# Editing a nanobody against a gammaproteobacterial thioredoxin

An alanine lay at the heart of the site, on a strand of the target, a thioredoxin from Gammaproteobacteria. Its side chain was only a methyl group, yet the starting nanobody both packed around it and hydrogen-bonded to its backbone. All structures and binding effects described here were computed, not measured.

Target sequence: MRIKHLLSIGLLLLLSVQTHGETAIPADLLSEIRSAAKTSEGDIIYIDFWASWCKPCRKSFPWMNAMHKKYQTRGFKVLAVNVDKERALADKFLKNTPTEFPIFYDPEGRLAKAFKLQGMPSSFMIDDKGQILSAHKGFFESRTPSYEKEIQSLLTQYLPTRQSSTKKRASR

Starting nanobody: EVQLVESGGGLVQAGGSLRLSCAASGSIADFFNVGWYRQAPGKQRVVVASIIMGVFIHYSNSVKGRFTISRDNAKNTVYLQMNSLKPEDTAVYYCWLRDSDGEDYWGQGTQVTVSS

The two are predicted to dock like this:
């Protein structure tokens, strides 16, 4: 057996079981997201990608309004990212779609590319350092209890400063 | 039916290492999201490490720098290398998969016990 063959096998094994360092969306895009969503340090951000031509995208907006209202003071922010190239198409969609959370307009697809968007609707939850904690394609009304349970779980796990402060005051 | 089978748990002294494995089988459409959760006695199940959409790697703050998630697509297997183990890492560790349709699948869990 050749030494070159053994080295190649060893390298392939390392690549096939390769560990990667923690990933995050680019810092400049994270800064834009945080500004648009008006986040504080430690917030979890729910990112929803939508387009005017995406009929099922409209179904998620009432639920996202409810989640925004329910959790915004507990470290949860919603940001809906529009991918239409023409703003007028997005405006027409929003005219009859009540929206209580910020809209980010991504006509050049910078956010869509950074999130490796594969279809719509697609949703992501990220932390304040731009790490992607969760993703799913589509929006299914029958699964909204599971979506909310995941929000609650992430908030409980990733709110040590706010949760710790609230606990101390309550248990005094 | 998708099945996730964990292995590699056990008893280890603080400072030691373990490697968990999760073999996935059945009619799996994709490995959209994979990861490891853990549940300590009396606590909620929490994320430890995940690979989201095959490319986005996340670690909880309590394990950063000590634990490493990886996957072997040829074997449909997800790994968790756990180094510098602490008694606080004692928990049942669960393999997790969420397909691209958003359906969650869980393994049966494997006990990890770290003695001081």

Numbering runs sequentially along each chain and follows no antibody scheme. The binder's CDR1 met that alanine, target Ala135, while CDR2 covered the stretch from target Ile132 to Ala135 and CDR3 faced target Lys137, Arg143 and Glu150. Each mutant was made from, and compared with, the best design so far, called the incumbent.

## 1. H58R

With H58R, predicted binding weakened sharply. In CDR2, His58 had hydrogen-bonded to target Gln131 and Tyr158 and rested against target Leu133. Arginine still reached all of these, but binder Phe32 lost contact with target Ala135 and His136. A long, charged side chain may have fitted poorly on this partly nonpolar patch.

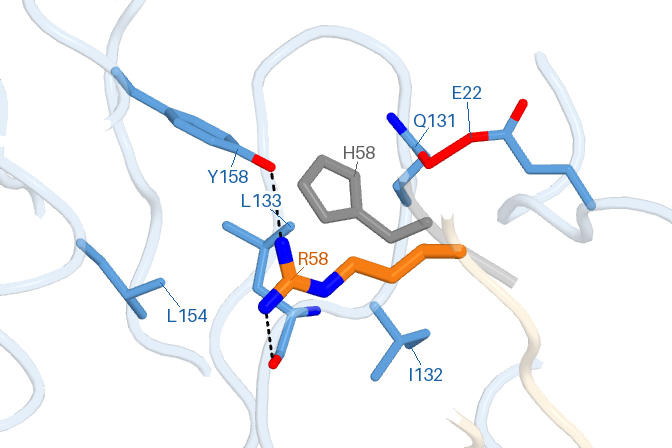
H58R near target Gln131, Leu133 and Tyr158, with the old side chain gray, the new one orange and target residues blue. In every panel, a dashed line is a polar contact in that particular model; the discussion ignores those that don't recur across predictions.

## 2. I52V

With I52V, modelled binding came out about equal to the incumbent's. The smaller CDR2 side chain kept target Ile132, Ser134 and Ala135 but no longer reached Leu133. The pose shifted, bringing binder Gln44 against target Thr156 and breaking the hydrogen bond from binder Arg98 to target Ser134. The edit was not kept.

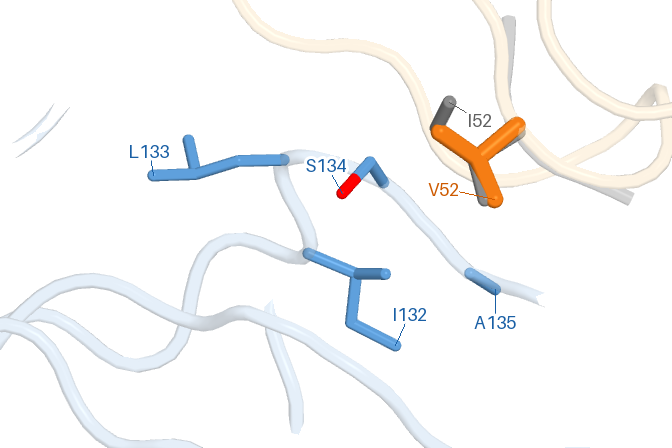
I52V beside target Ile132, Leu133, Ser134 and Ala135.

## 3. F56S and G102R

The computed outcome of F56S with G102R was a large loss of binding. Phe56 in CDR2 had nestled against target Phe115, Lys116 and Ile132, while Gly102 in CDR3 grazed target Arg143. The mutant could not be placed reliably. Lost aromatic packing, repulsion between arginines, or both could have been responsible.

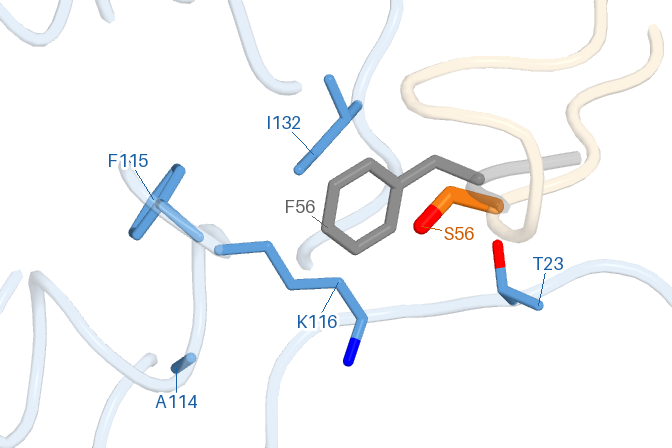
F56S laid onto the earlier pose, near target Phe115, Lys116 and Ile132.

## 4. D101G

Predicted affinity stayed flat with D101G. Glycine preserved this CDR3 position's backbone hydrogen bond to target Arg143 and added another to target Tyr147. Binder Asp99 gained a salt bridge to the same arginine, but binder His58 lost its hydrogen bond to target Tyr158. Gains and losses may have cancelled, and the incumbent stood.

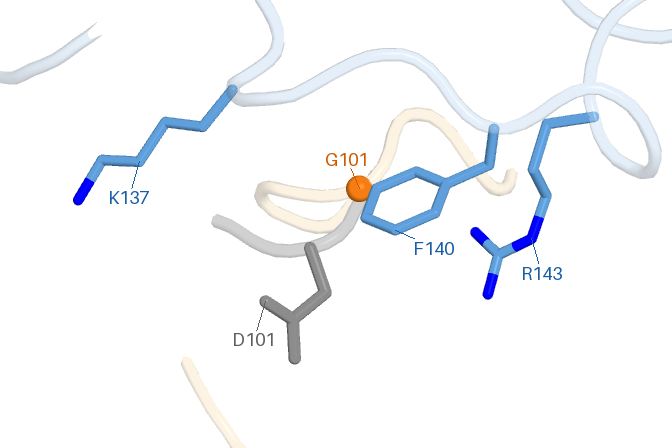
D101G with target Lys137, Phe140 and Arg143.

## 5. F56Q

Applied to the incumbent, F56Q strongly disfavored binding in the prediction. A polar amide replaced the ring that had lain on target Phe115, Lys116 and Ile132, and no dependable pose emerged. Because this edit came alone, it suggested that the ring's packing was an anchor, and that losing it could also explain the serine mutant.

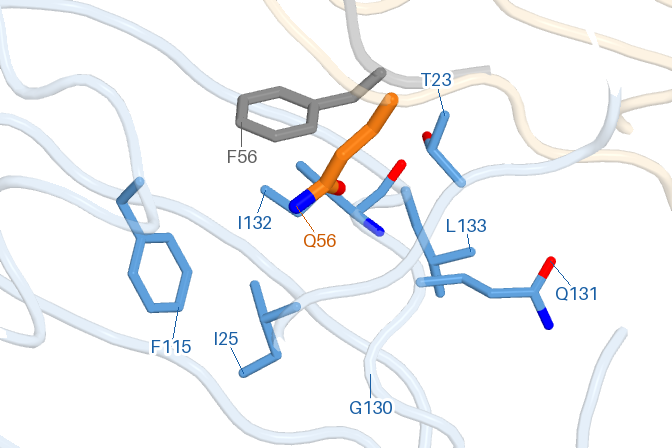
F56Q laid onto the earlier pose, near target Thr23, Phe115 and Ile132.

## 6. H58K

With H58K, computed binding fell steeply. Histidine's contacts with target Gln131, Leu133 and Tyr158 gave way to a complex too uncertain to interpret. Lysine and arginine had now fared alike, suggesting that this spot did not suit a long, positive side chain.

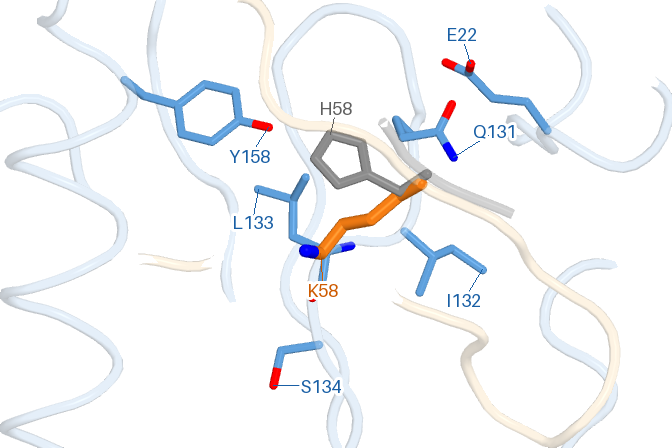
H58K among target Gln131, Leu133 and Tyr158.

## 7. S100D

With S100D, predicted binding came out stronger than for the incumbent. Ser100 in CDR3 had merely rested against target Lys137, whereas aspartate formed a salt bridge with it. Pairing the charges apparently outweighed losses in CDR1, where Phe32 left target Ala135 and His136 and binder Asn33 lost its hydrogen bond to the target backbone. This mutant became the incumbent.

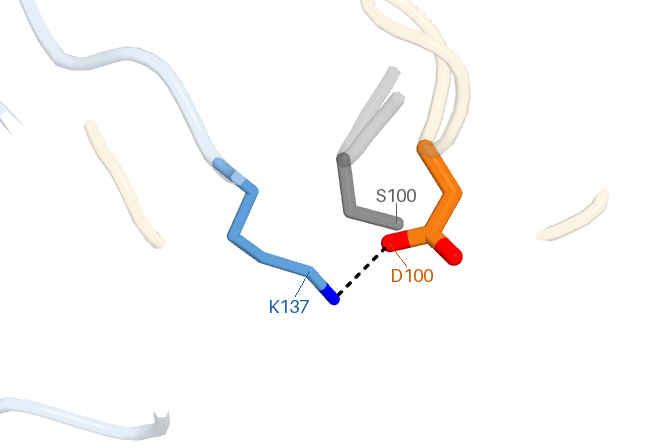
S100D beside target Lys137.

## 8. I57T

The modelled outcome of I57T was no real change in binding. This CDR2 residue's packing moved from target Gly21 and Glu22 to His20 and Gly21, while its hydrogen bonds to target Thr23 persisted. Those bonds used the binder's backbone, which probably explained why the side chain mattered little. Isoleucine was retained.

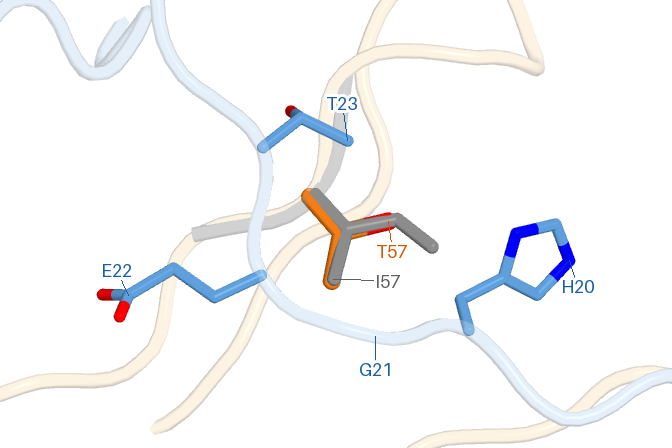
I57T along target His20, Gly21, Glu22 and Thr23.

## 9. F32Y and H58F

For F32Y with H58F, predicted affinity went up. Neither ring at binder position 32 touched the target steadily. Binder Phe58 gave up histidine's hydrogen bonds to target Gln131 and Tyr158 and lay against target Gln131 and Leu133, while binder Ile52 also gained contact with that leucine. Better nonpolar packing was a plausible cause, although neither edit was tested alone. Both were carried forward.

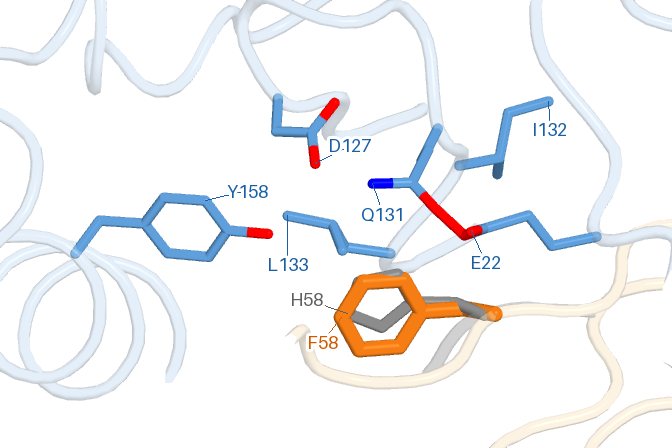
H58F with target Gln131, Leu133 and Tyr158.

## 10. R98Q and D101F

Applied to the incumbent, R98Q and D101F together favored binding in the model. In CDR3, Arg98 had hydrogen-bonded to target Ser134, Ala135 and His136 and formed a salt bridge with target Glu150; glutamine simply hydrogen-bonded to that glutamate. Binder Phe101 kept the backbone bond to target Arg143 and added packing against target Phe140. Binder Tyr32 also settled onto target Ala135, His136 and Lys137. The new aromatic contacts may have repaid the lost polar ones, and the pair entered the incumbent.

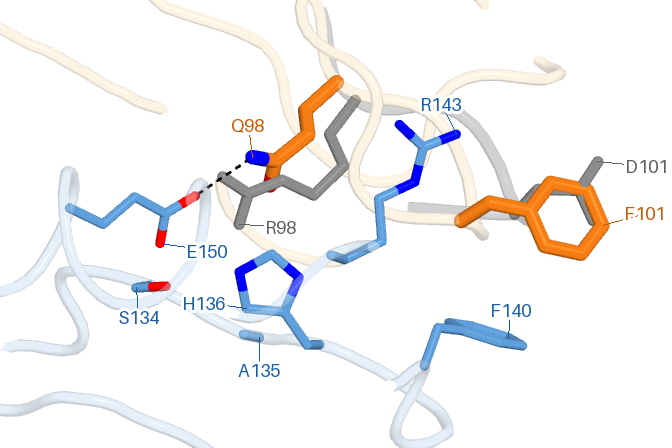
R98Q and D101F near target His136, Phe140, Arg143 and Glu150.

## 11. N33F and I57T

With N33F and I57T, predicted binding weakened greatly. In the incumbent, Asn33 of CDR1 again hydrogen-bonded to the backbone of target Ala135. Phenylalanine, whose side chain cannot do so, instead met target Trp53, Gln118, Gly119 and Met120 in a different pose, and binder Thr57 lost its hold on target Thr23. Since I57T had earlier been tolerated, N33F was the likelier cause.

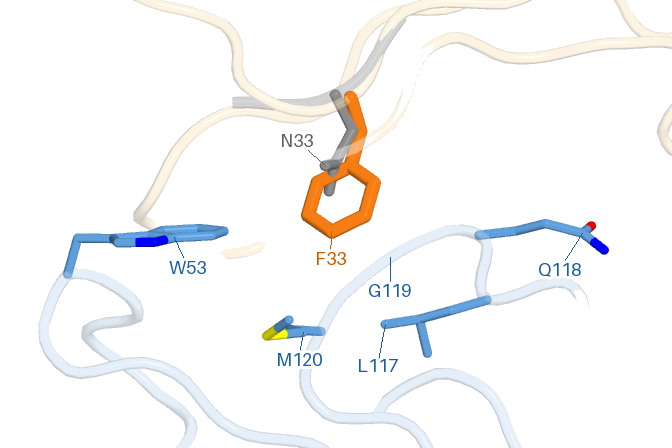
N33F near target Trp53, Gln118, Gly119 and Met120, with the old binder laid onto the new pose.

## 12. F58L and F101L

With F58L and F101L, computed binding came out weaker than for the incumbent. The leucines kept the rings' partners: target Gln131 and Leu133 for the first, target Phe140 and Arg143 for the second. Binder Gln98, however, lost its bond to target Glu150. Leucine may have offered less packing surface than a flat ring at either position or both.

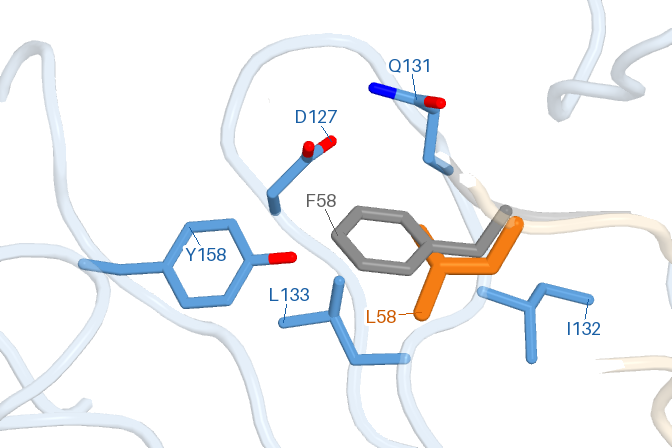
F58L beside target Gln131, Leu133 and Tyr158.

## 13. Y32S and G102L

The predicted outcome of Y32S with G102L was a large loss of binding. Serine gave up tyrosine's packing on target Ala135, His136 and Lys137. Leucine pressed against target His136 and Tyr147, where glycine had only brushed the surface. Binder Gln44 and Gln98 also lost their contacts. Removing a ring, crowding CDR3, or both may have loosened the fit.

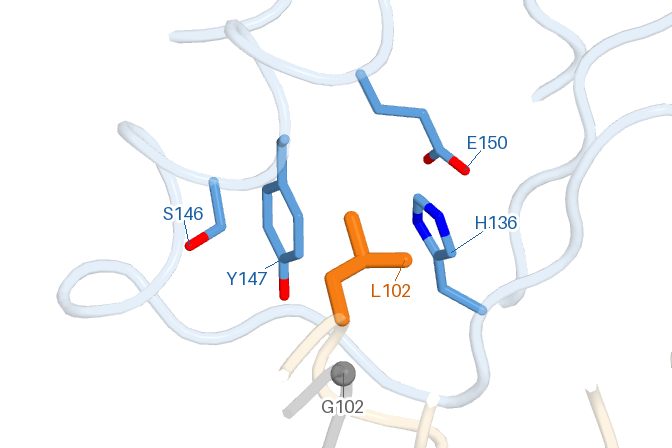
G102L among target His136, Ser146, Tyr147 and Glu150.

## 14. Y59A

Expected affinity remained level with Y59A. Tyr59 in CDR2 had leaned on target Glu22, whereas alanine only skimmed target Gln131. Binder Ile57 moved its backbone pairing from target Thr23 to Glu22, and binder Lys64 gained a hydrogen bond to target Gln131. This edge of the interface seemed able to rearrange cheaply. The edit was not adopted.

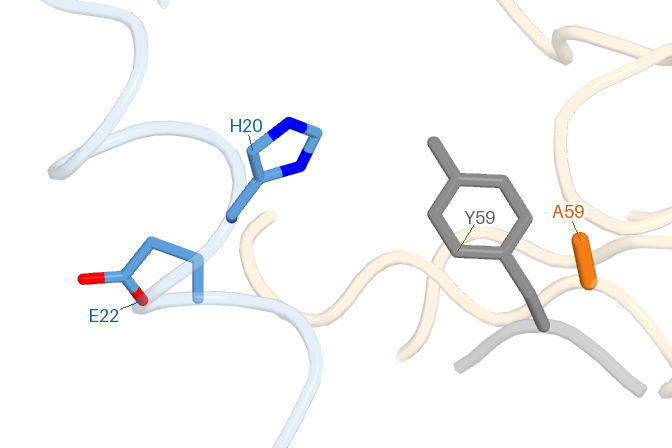
Y59A near target His20 and Glu22.

## 15. I51Q and I52K

Applied to the incumbent, I51Q and I52K heavily disfavored predicted binding. In CDR2, Ile51 had made no lasting target contact, but Ile52 had covered target Ile132 through Ala135. No trustworthy pose was found. Burying a charge against that stretch was a likely penalty, though glutamine might also have disturbed the nanobody's own packing.

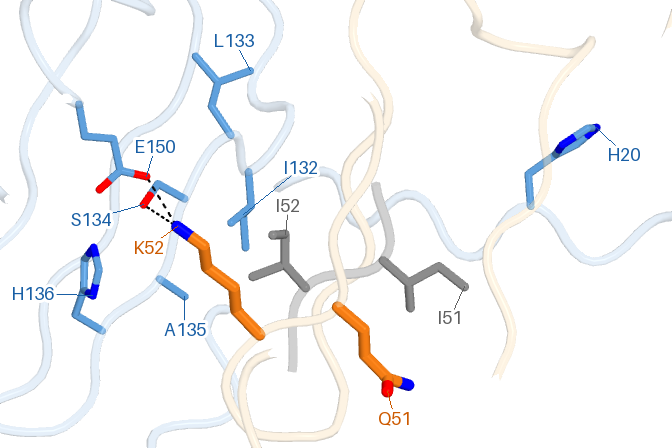
I51Q and I52K with target Ile132, Leu133, Ser134 and Ala135.

## 16. N33H and V55I

With N33H and V55I, modelled binding dropped sharply. Histidine kept asparagine's bond to the backbone of target Ala135 and added packing there, while isoleucine in CDR2 touched target Lys116 as valine had. These local contacts did not explain the decline. Farther away, binder Gln44 and Gln98 lost their hydrogen bonds to target Ser153 and Glu150, respectively.

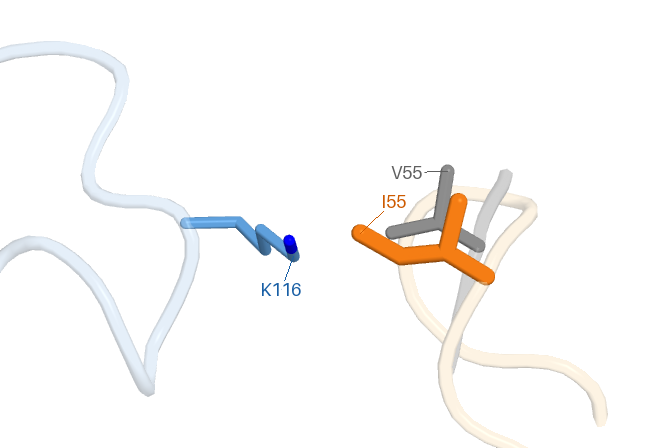
V55I beside target Lys116.

## 17. I51H and D104L

With I51H and D104L, predicted binding came out far weaker than for the incumbent. Asp104 in CDR3 had sat near the like charge of target Glu150, and neither new residue touched the target steadily. Despite the removal of that repulsion, binder Gln44 and Gln98 lost their contacts. The cause may have been indirect, through the nanobody's own shape.

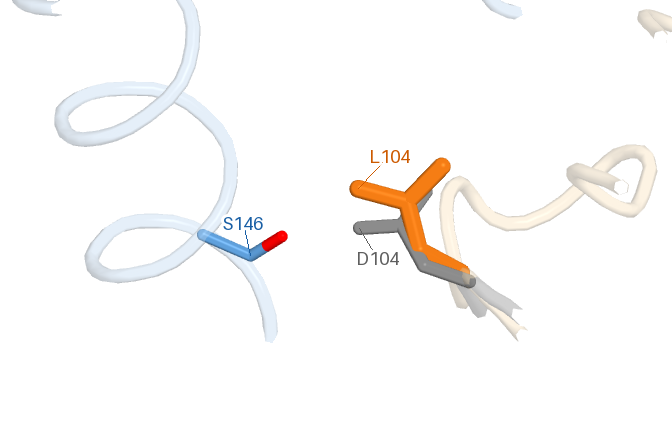
D104L near target Ser146.

## 18. I52V

The computed outcome of I52V on this incumbent was a large loss of binding. As in mutant 2, valine kept target Ile132, Ser134 and Ala135 but released Leu133. This time the framework suffered too: binder Gln44 left target Ser153 and Thr156, and binder Val46 left target Gln157. The intervening edits may have left the interface less able to adjust to a shorter side chain.

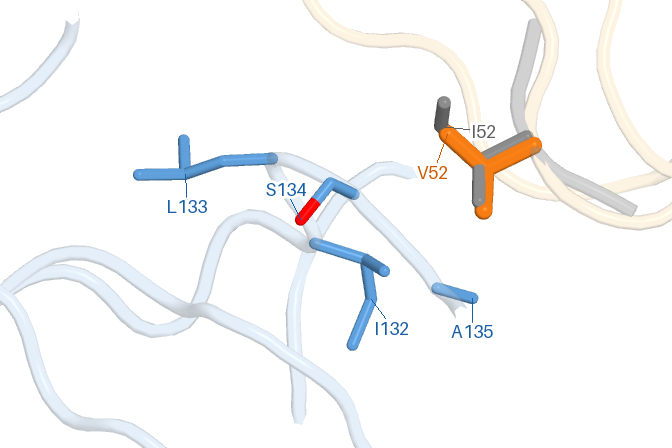
I52V with target Ile132, Leu133, Ser134 and Ala135.

## The final design and what the target wants

Mutant 10 was the best overall. It carried F32Y, H58F, R98Q, S100D and D101F, and was predicted to bind far better than the start, with a confidently modelled interface.

Final nanobody: EVQLVESGGGLVQAGGSLRLSCAASGSIADFYNVGWYRQAPGKQRVVVASIIMGVFIFYSNSVKGRFTISRDNAKNTVYLQMNSLKPEDTAVYYCWLQDDFGEDYWGQGTQVTVSS

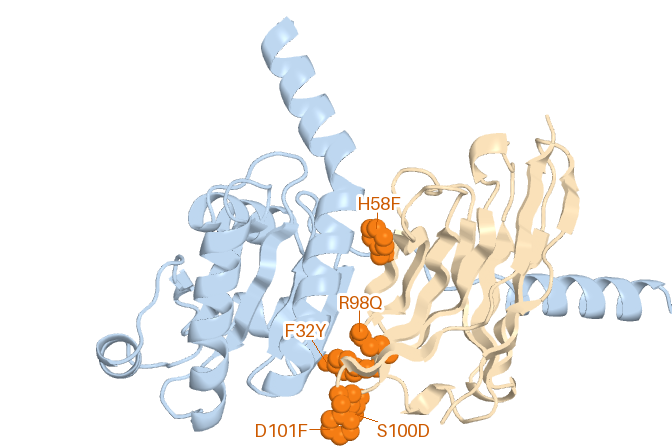
The final complex, with the target pale blue, the binder pale orange and side chains that differ from the start as orange spheres.

The predictions favored a nonpolar CDR2 face: isoleucine at 52 across target Ile132 to Ala135, phenylalanine at 56 against target Phe115, and phenylalanine at 58 on target Leu133. In CDR3 they favored aspartate at 100 opposite target Lys137, and glutamine at 98 with phenylalanine at 101, facing target Glu150 and Phe140. In CDR1 they favored tyrosine at 32 and asparagine at 33 around target Ala135. Of the gains, only S100D was isolated; the others belonged to pairs.

Binder positions 57 and 59 each tolerated a smaller side chain. The predictions disfavored positive charge at 58, polar replacements at 56 and, in the final setting, a shorter side chain at 52. On the less certain evidence of paired edits, they also argued against charge at 52, loss of the ring at 32, bulk at 33 or 102, and polar residues at 51.